Side-chain swaps in a nanobody against YxiS

The target is YxiS, from Bacillales: MDGKEREQQIVSNYQNDEKMMILIYAQWCINHGLDPKAIYMEAYPNQESNNALEEAIELTVPKEESDVISSDMLMNVLQLFGNNDLAFIVQREIEKMEKQEPRK

The starting nanobody, numbered sequentially like the target, is: EVQLVESGGGLVQPGRSLTLSCAASGFTVSYYEMGWYRQAPGKQRELVAAIGVLGTDYADSVKGRFTISRDNAKNSIYLQMNSLRPEDTALYYCAAKFIIRRSGYDYWGQGTQVTVSS

Computed backbone of the complex, before any changes:
């Protein structure tokens, strides 16, 4: 593998790993009736449009067709990718949901 | 048209190595959990290795000997098989599952034969 192919592989793998994370995040939002774009923009207010987020939103499915995406899984994924700002906002939304709809 | 095409199988002696490749077309591997499964004659298909968002998973029988990897630029996954044993003899399939959908695997390849024999 030459240096250009190795560099392309590293960049492509990083970009695709982020795509997986963003899709899981977006689907979690859909499953909880949250707006993934609004939450993302709160975490990253200085970013303009995000093509990966827009692509991910188009790929989401209705909650009943979705795999189970627990809030713990989402937090683990966000932390694995170093997205601490998004993780902070998501954690705040988790706490809001727990206060509004306490479990019995 | 979606295809998963496995290659790299063959006849090898015990203790040797093989690398399997699975090339995907008709979709990008970016949003898919990918995996290798194998089926020996008369046995049920079993998971060998999978690669997804939280990392890799391996069957106990291959841990330490096999390594799954993904190359998103080539839209492919690989299985490095070291220290092969006769019990690794099987038809090896590549499979892909959309990471957020509740169903099982969406796509399967036709398989590549690995035979470990002296």

All structures and outcomes here are computed predictions that have not been tested by experiment.

Round 1. What happens when the nanobody has tryptophan in place of Tyr31 in its CDR1 loop and phenylalanine in place of Val53 in CDR2?

Result: Predicted binding is weaker. Tyr31 lies against the target's Lys19, Leu23, Glu55 and Leu59 and hydrogen-bonds to Glu55, while tryptophan gains Met20 but loses Leu23 and Glu55. Phe53 reaches only the hydrophobic residues that valine already touches, and the binder's Ile99 loses target Leu23 and Ile24. The larger rings seem to fit poorly in this setting, and the starting design remains the parent sequence.

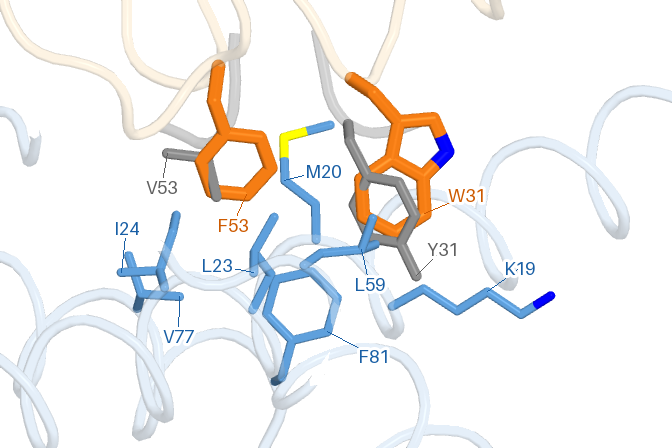
Tryptophan in place of Tyr31 and phenylalanine in place of Val53 near target Met20, Leu23 and Phe81, with old side chains gray, new ones orange and target residues blue. Here and below, any dashes link polar atoms that lie close in one sampled model; the discussion ignores those that don't recur across predictions.

Round 2. How does the parent sequence fare with glycine in place of Tyr31 and, in CDR3, glutamate in place of Ile99, valine in place of Ile100 and aspartate in place of Arg101?

Result: Predicted binding is greatly reduced. The variant cannot be placed reliably on the target, so its contacts are unknown. Plausible causes are the lost ring at 31, a charge facing target Met20, Leu23 and Ile24, and an acid beside target Glu65 and Asp67.

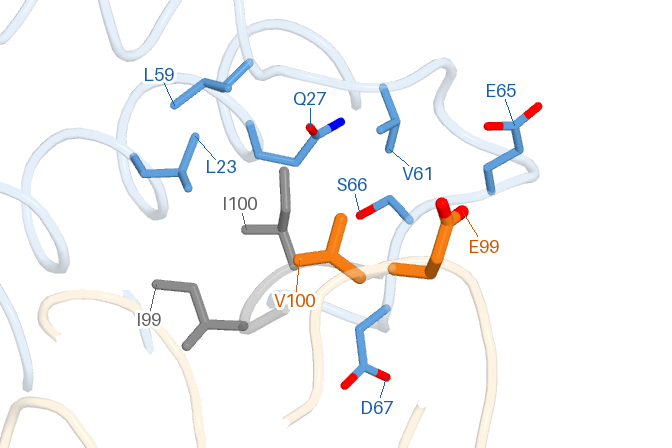
Glutamate in place of Ile99 and valine in place of Ile100, laid onto the earlier pose near target Leu23, Gln27 and Asp67.

Round 3. What follows from leucine in place of Phe98 and valine in place of Ile100, both in CDR3?

Result: The pair is computed to be favorable and is carried forward. Leu98 still touches target Leu23. Val100 keeps target Leu23, Ile24, Gln27 and a backbone hydrogen bond with Asp67, trades Thr60 for Ile69, and adds a hydrogen bond to Ser66. The binder's Arg101 gains a salt bridge to target Glu65, although its Lys97 loses one to Asp67. Smaller side chains may help the loop settle, but neither swap can be credited alone.

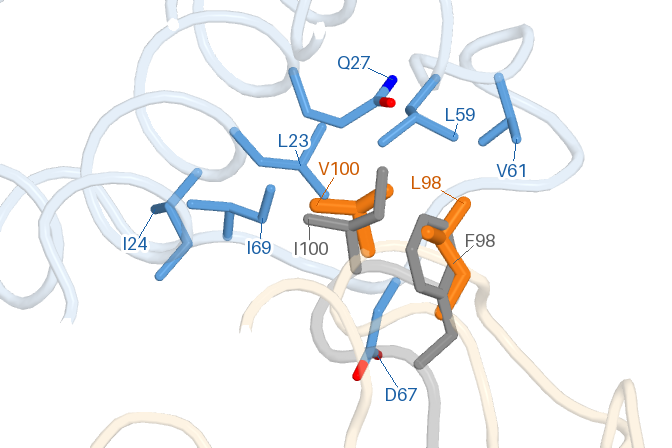
Leucine in place of Phe98 and valine in place of Ile100, with target Leu23, Ile24, Gln27 and Ile69.

Round 4. What does tryptophan in place of Thr28 do in CDR1?

Result: Predicted binding is stronger, and Trp28 joins the parent sequence. Threonine only grazes target Lys19, whereas tryptophan rests against it, probably because a broad ring can cover the hydrocarbon part of lysine.

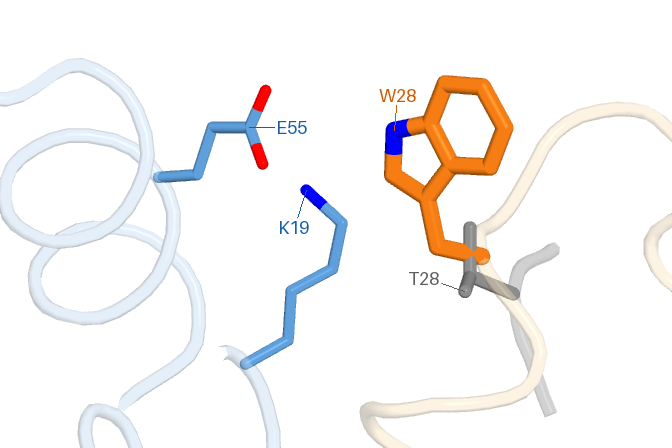
Tryptophan in place of Thr28, with target Lys19 and Glu55.

Round 5. What is the effect of threonine in place of Gly55 in CDR2?

Result: Predicted binding is about the same, so the swap is not kept. Glycine scarcely reaches target Asn13, and threonine finds no lasting contact.

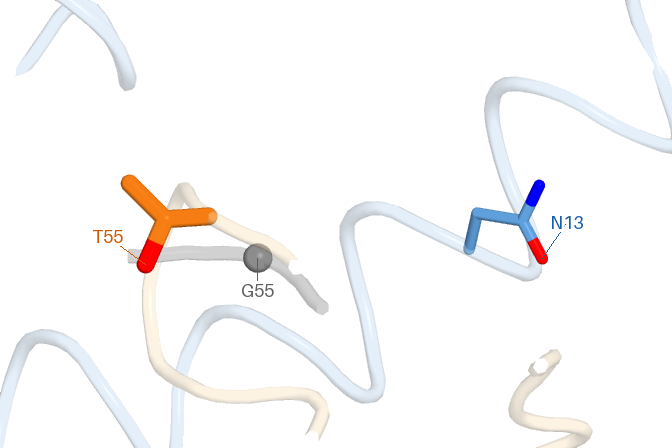
Threonine in place of Gly55, with target Asn13.

Round 6. And what of serine in place of Gly55?

Result: Predicted binding is again essentially unchanged, and the parent sequence stands. Serine also has no consistent partner on the target, which suggests that this position contributes little.

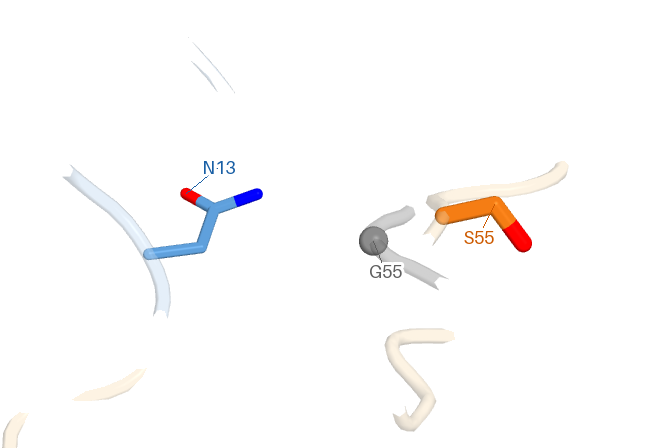
Serine in place of Gly55, with target Asn13.

Round 7. What comes of asparagine in place of Tyr31, aspartate in place of Gly52, alanine in place of Val53 and leucine in place of Arg102, spanning all three loops?

Result: The set is computed to be strongly unfavorable. Asn31 keeps target Leu23 and Leu59 but loses Lys19 and Glu55. Ala53 touches target Met20, where this parent's valine touches Tyr14, and Asp52 finds no stable partner. Leu102 keeps a backbone hydrogen bond with target Glu65 but lacks arginine's bonds to the backbone of Glu64 and Ser66. The losses at 31 and 102 may both contribute.

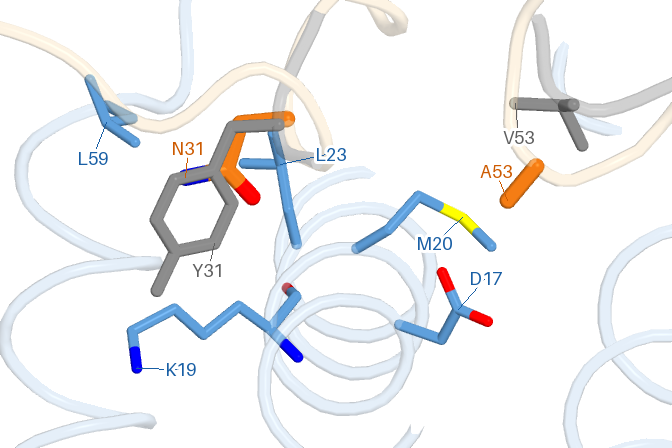
Asparagine in place of Tyr31 and alanine in place of Val53 near target Met20, Leu23 and Leu59, with the old binder laid onto the new pose.

Round 8. What happens with serine in place of Trp28, tryptophan in place of Tyr31, phenylalanine in place of Val53 and serine in place of Gly55?

Result: Predicted binding is improved, and all four swaps are carried forward. Trp31 keeps all of tyrosine's contacts, including the hydrogen bond to target Glu55, and adds Ala52 and Ala56. Phe53 exchanges target Tyr14 for a largely hydrophobic patch of Asp17, Met20, Met21, Ile24, Val77 and Phe81, and the binder's Leu54 gains Asp17 and Phe81. Neither serine holds a contact, so the rings are the likely contributors. The same rings are unfavorable in round 1, so their fit appears to depend on the altered CDR3, the serines, or both.

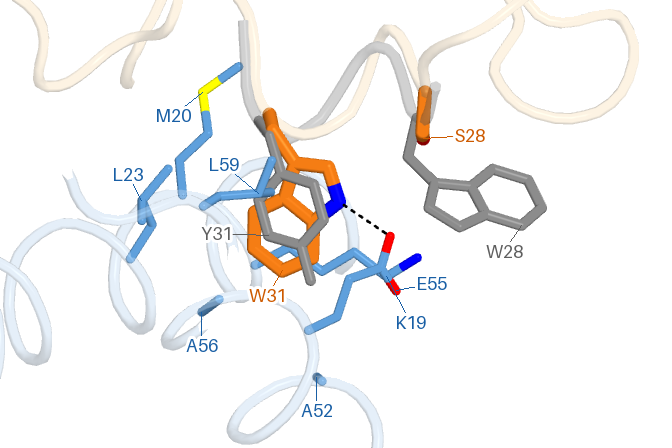
Tryptophan in place of Tyr31 and serine in place of Trp28, with target Lys19, Ala52, Glu55 and Ala56.

Round 9. How does isoleucine in place of Val29 in CDR1 fare?

Result: There is no real change in predicted binding, and valine stays. Valine brushes target Asn16 and isoleucine brushes Met20, so neither offers much to the interface.

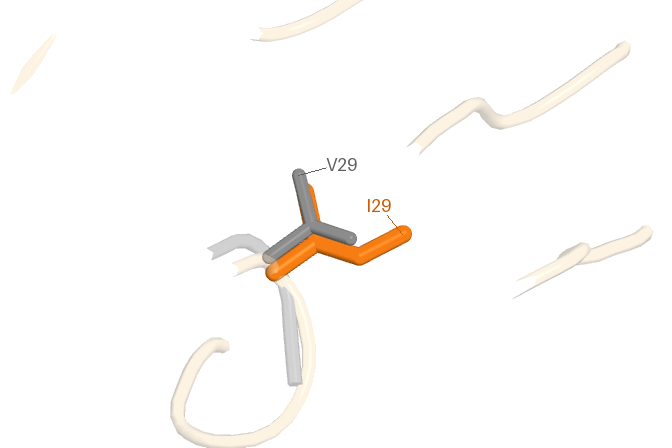
Isoleucine in place of Val29, with no target residue near enough to draw.

Round 10. What about tyrosine in place of Ser30 in CDR1 with tryptophan in place of Ile99 in CDR3?

Result: Predicted binding is much weaker. Tyr30 leans on target Lys19, which serine hardly reaches. Trp99 keeps target Met20 but exchanges Leu23 for Ile24 and Met73, while the binder's Val100 loses Ile24 and its Trp31 loses Ala52. The added bulk may be displacing well-seated neighbors.

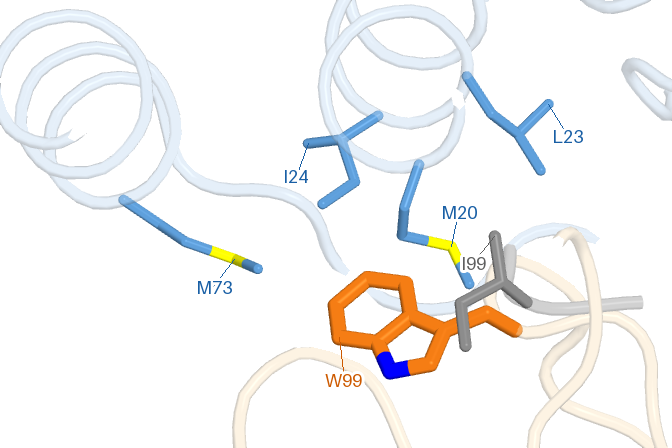
Tryptophan in place of Ile99, with target Met20, Leu23, Ile24 and Met73.

Round 11. What follows from tyrosine in place of Trp31, phenylalanine in place of Leu98, isoleucine in place of Val100 and lysine in place of Arg102?

Result: The combination is computed to be unfavorable. Tyr31 gives up target Ala52 and Ala56. The residues at 98 and 100 keep the same partners, and Lys102 preserves arginine's hydrogen bonds. The smaller ring at 31 is the visible loss, though it is not tested alone.

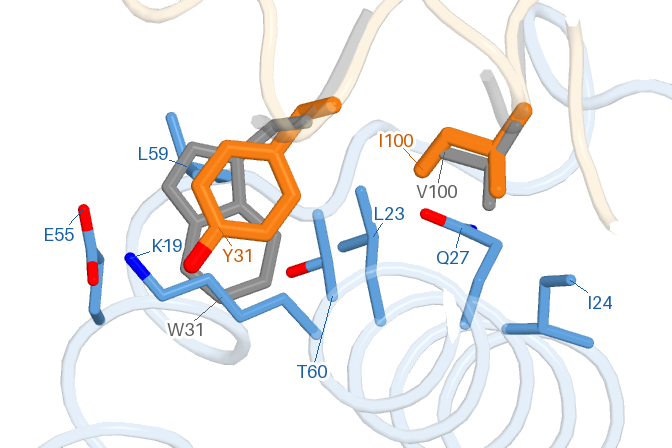
Tyrosine in place of Trp31 and isoleucine in place of Val100, with target Leu23, Gln27, Glu55 and Leu59.

Round 12. What does tryptophan in place of Val100 do?

Result: Predicted binding is sharply reduced. Tryptophan keeps target Ile24 and the backbone bond with Asp67 and reaches Ile69, but it loses Leu23 and Gln27. The space that valine fills against this helix appears too small for so large a ring.

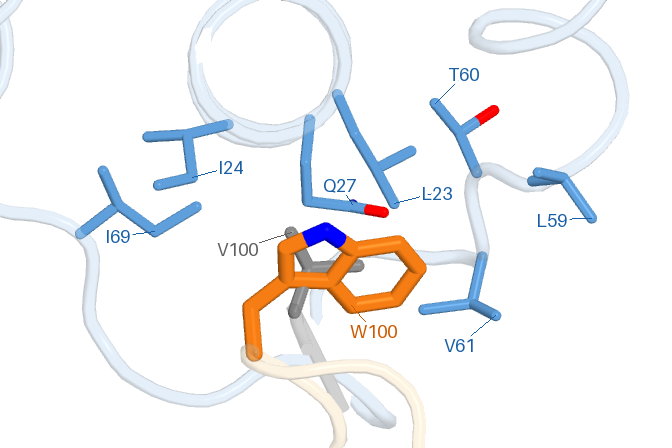
Tryptophan in place of Val100, with target Leu23, Ile24, Gln27 and Ile69.

Round 13. What is the effect of lysine in place of Arg102 by itself?

Result: Predicted binding is practically unchanged, and arginine stays. Both residues hydrogen-bond to the backbone of target Glu64 and Glu65, so either long, positive side chain seems to serve. This suggests that the loss in round 11 comes from the other swaps.

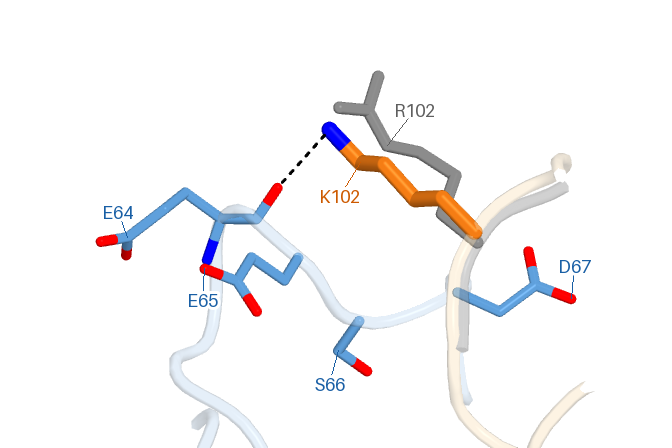
Lysine in place of Arg102, with target Glu64, Glu65, Ser66 and Asp67.

Round 14. How do tyrosine in place of Val29 and, in CDR2, isoleucine in place of Leu54 fare together?

Result: They are computed to be highly unfavorable. Tyr29, like valine, only skims target Asn16, while Ile54 loses leucine's contacts with target Asp17 and Phe81. Branching nearer the backbone may suit that patch poorly, though tyrosine could also disturb CDR1.

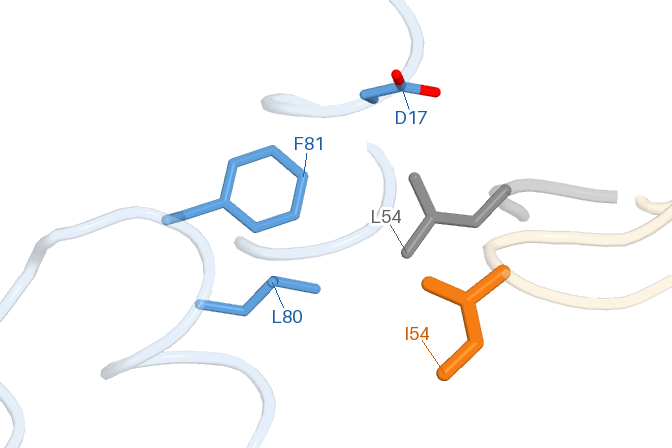
Isoleucine in place of Leu54, with target Asp17, Leu80 and Phe81.

Round 15. What comes of valine in place of Leu54, isoleucine in place of Val100, serine in place of Arg101 and tyrosine in place of Arg102?

Result: Predicted binding is far weaker. Val54 loses target Asp17, Ser101 cannot form the salt bridge to target Glu65, and Tyr102 drops the hydrogen bond to target Glu64. Ile100 adds target Val61 and Ile69, but the binder's Leu98 loses Leu59. Removing two positive charges beside an acidic loop probably accounts for part of the cost.

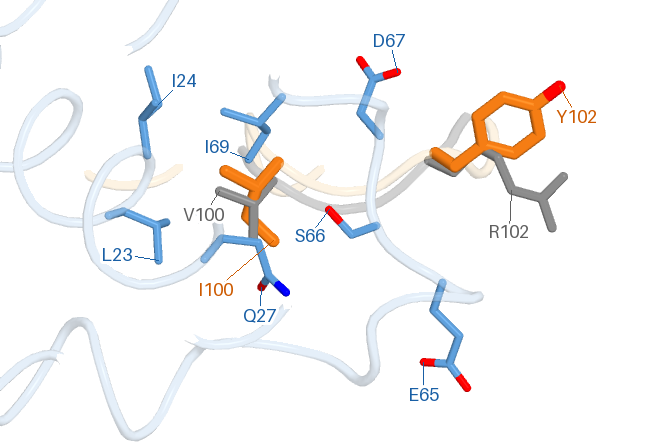
Isoleucine in place of Val100 and tyrosine in place of Arg102, with target Leu23, Glu65, Asp67 and Ile69.

Round 16. What happens with tyrosine in place of Trp31 and valine in place of Phe53?

Result: Predicted binding is reduced. Tyr31 misses target Ala52 and Ala56, Val53 retains only target Met20 and Ile24, and the binder's Leu54 loses both its partners. This supports the two rings, as a pair, as a source of the gain in round 8.

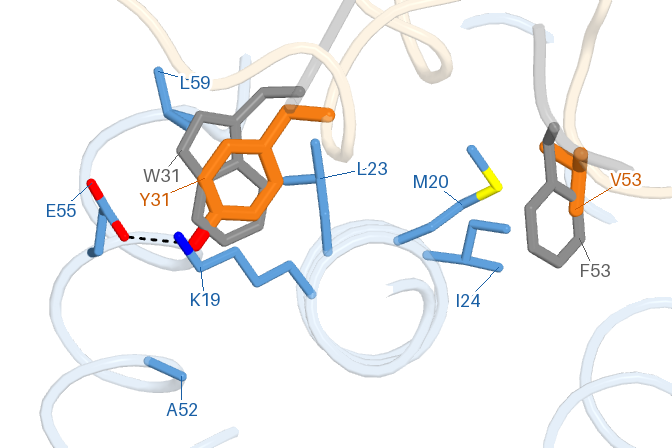
Tyrosine in place of Trp31 and valine in place of Phe53, with target Met20, Ile24, Ala52 and Glu55.

Round 17. What does alanine in place of Leu98 do?

Result: This single swap is computed to be very unfavorable. Leucine spans target Leu23 and Leu59, whereas alanine holds neither, presumably leaving a gap in the hydrophobic packing.

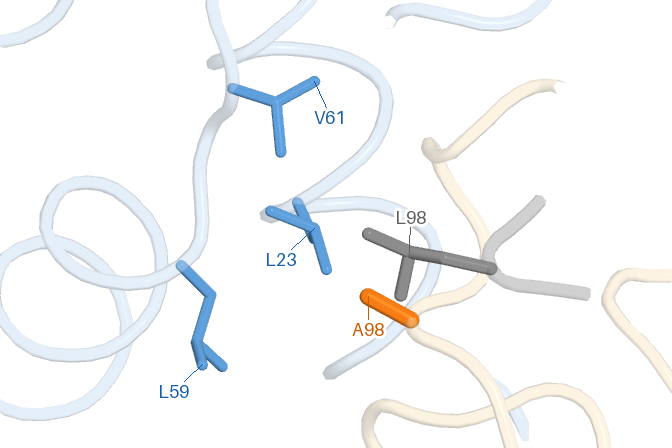
Alanine in place of Leu98, with target Leu23, Leu59 and Val61.

Round 18. What about isoleucine in place of both Phe53 and Val100?

Result: Predicted binding is much reduced. Ile53 keeps only target Met20 from the broad patch under phenylalanine, and the binder's Leu54 loses Asp17. Ile100 gains target Val61, Ile69 and a hydrogen bond to Ser66, so the missing ring is the likelier cause.

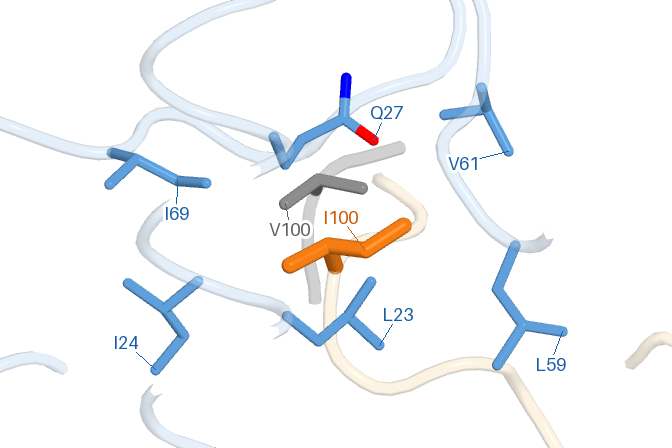
Isoleucine in place of Val100, with target Leu23, Gln27, Val61 and Ile69.

Round 19. What is the effect of glutamate in place of Ser30?

Result: Predicted binding stays about level, and the swap is not kept. Glutamate forms a salt bridge with target Lys19, which serine only grazes, while the binder's Trp31 loses Ala52. That loss, or the cost of stripping water from the charges, may cancel the gain.

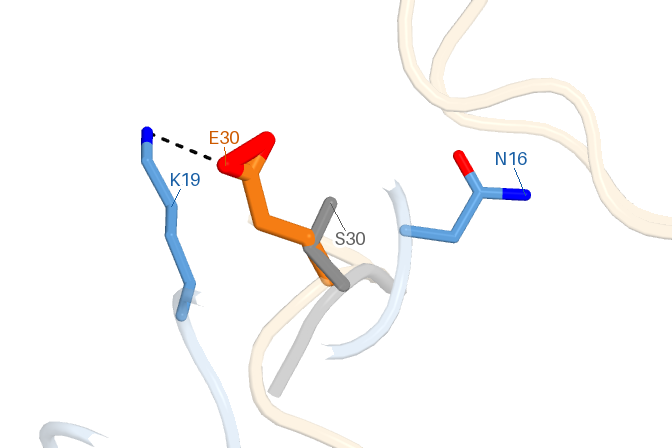
Glutamate in place of Ser30, with target Asn16 and Lys19.

The best design is the one from round 8, with far stronger predicted binding than the start. It differs by carrying Ser28, Trp31, Phe53, Ser55, Leu98 and Val100: EVQLVESGGGLVQPGRSLTLSCAASGFSVSWYEMGWYRQAPGKQRELVAAIGFLSTDYADSVKGRFTISRDNAKNSIYLQMNSLRPEDTALYYCAAKLIVRRSGYDYWGQGTQVTVSS

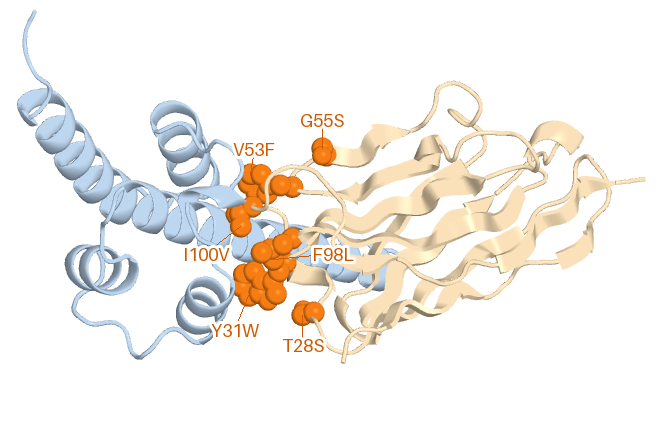
The whole final complex, with the target pale blue, the binder pale orange and side chains that differ from the start as orange spheres.

The predictions favor a binder that covers the hydrophobic faces of the YxiS helices with closely fitted side chains. In the final sequence, that means tryptophan at 31 stretching from target Lys19 and Leu23 to Ala52, Glu55 and Leu59, and phenylalanine at 53 over target Met20, Ile24, Val77 and Phe81, with leucine at 54 beside it. In CDR3 they favor moderately sized aliphatic residues, Leu98, Ile99 and Val100, around target Leu23. Along the target's acidic loop from Glu64 to Asp67 they favor backbone hydrogen bonds and positive charge, with arginine at 101 and arginine or lysine at 102.

The binder tolerates isoleucine at 29, glutamate at 30 and small polar residues at 55 with little predicted effect. The clearest things to avoid are alanine at 98 and tryptophan at 100. Combined swaps also argue, less directly, against smaller residues at 31 and 53, isoleucine or valine at 54, a bulky or acidic residue at 99, and loss of the positive charges at 101 and 102.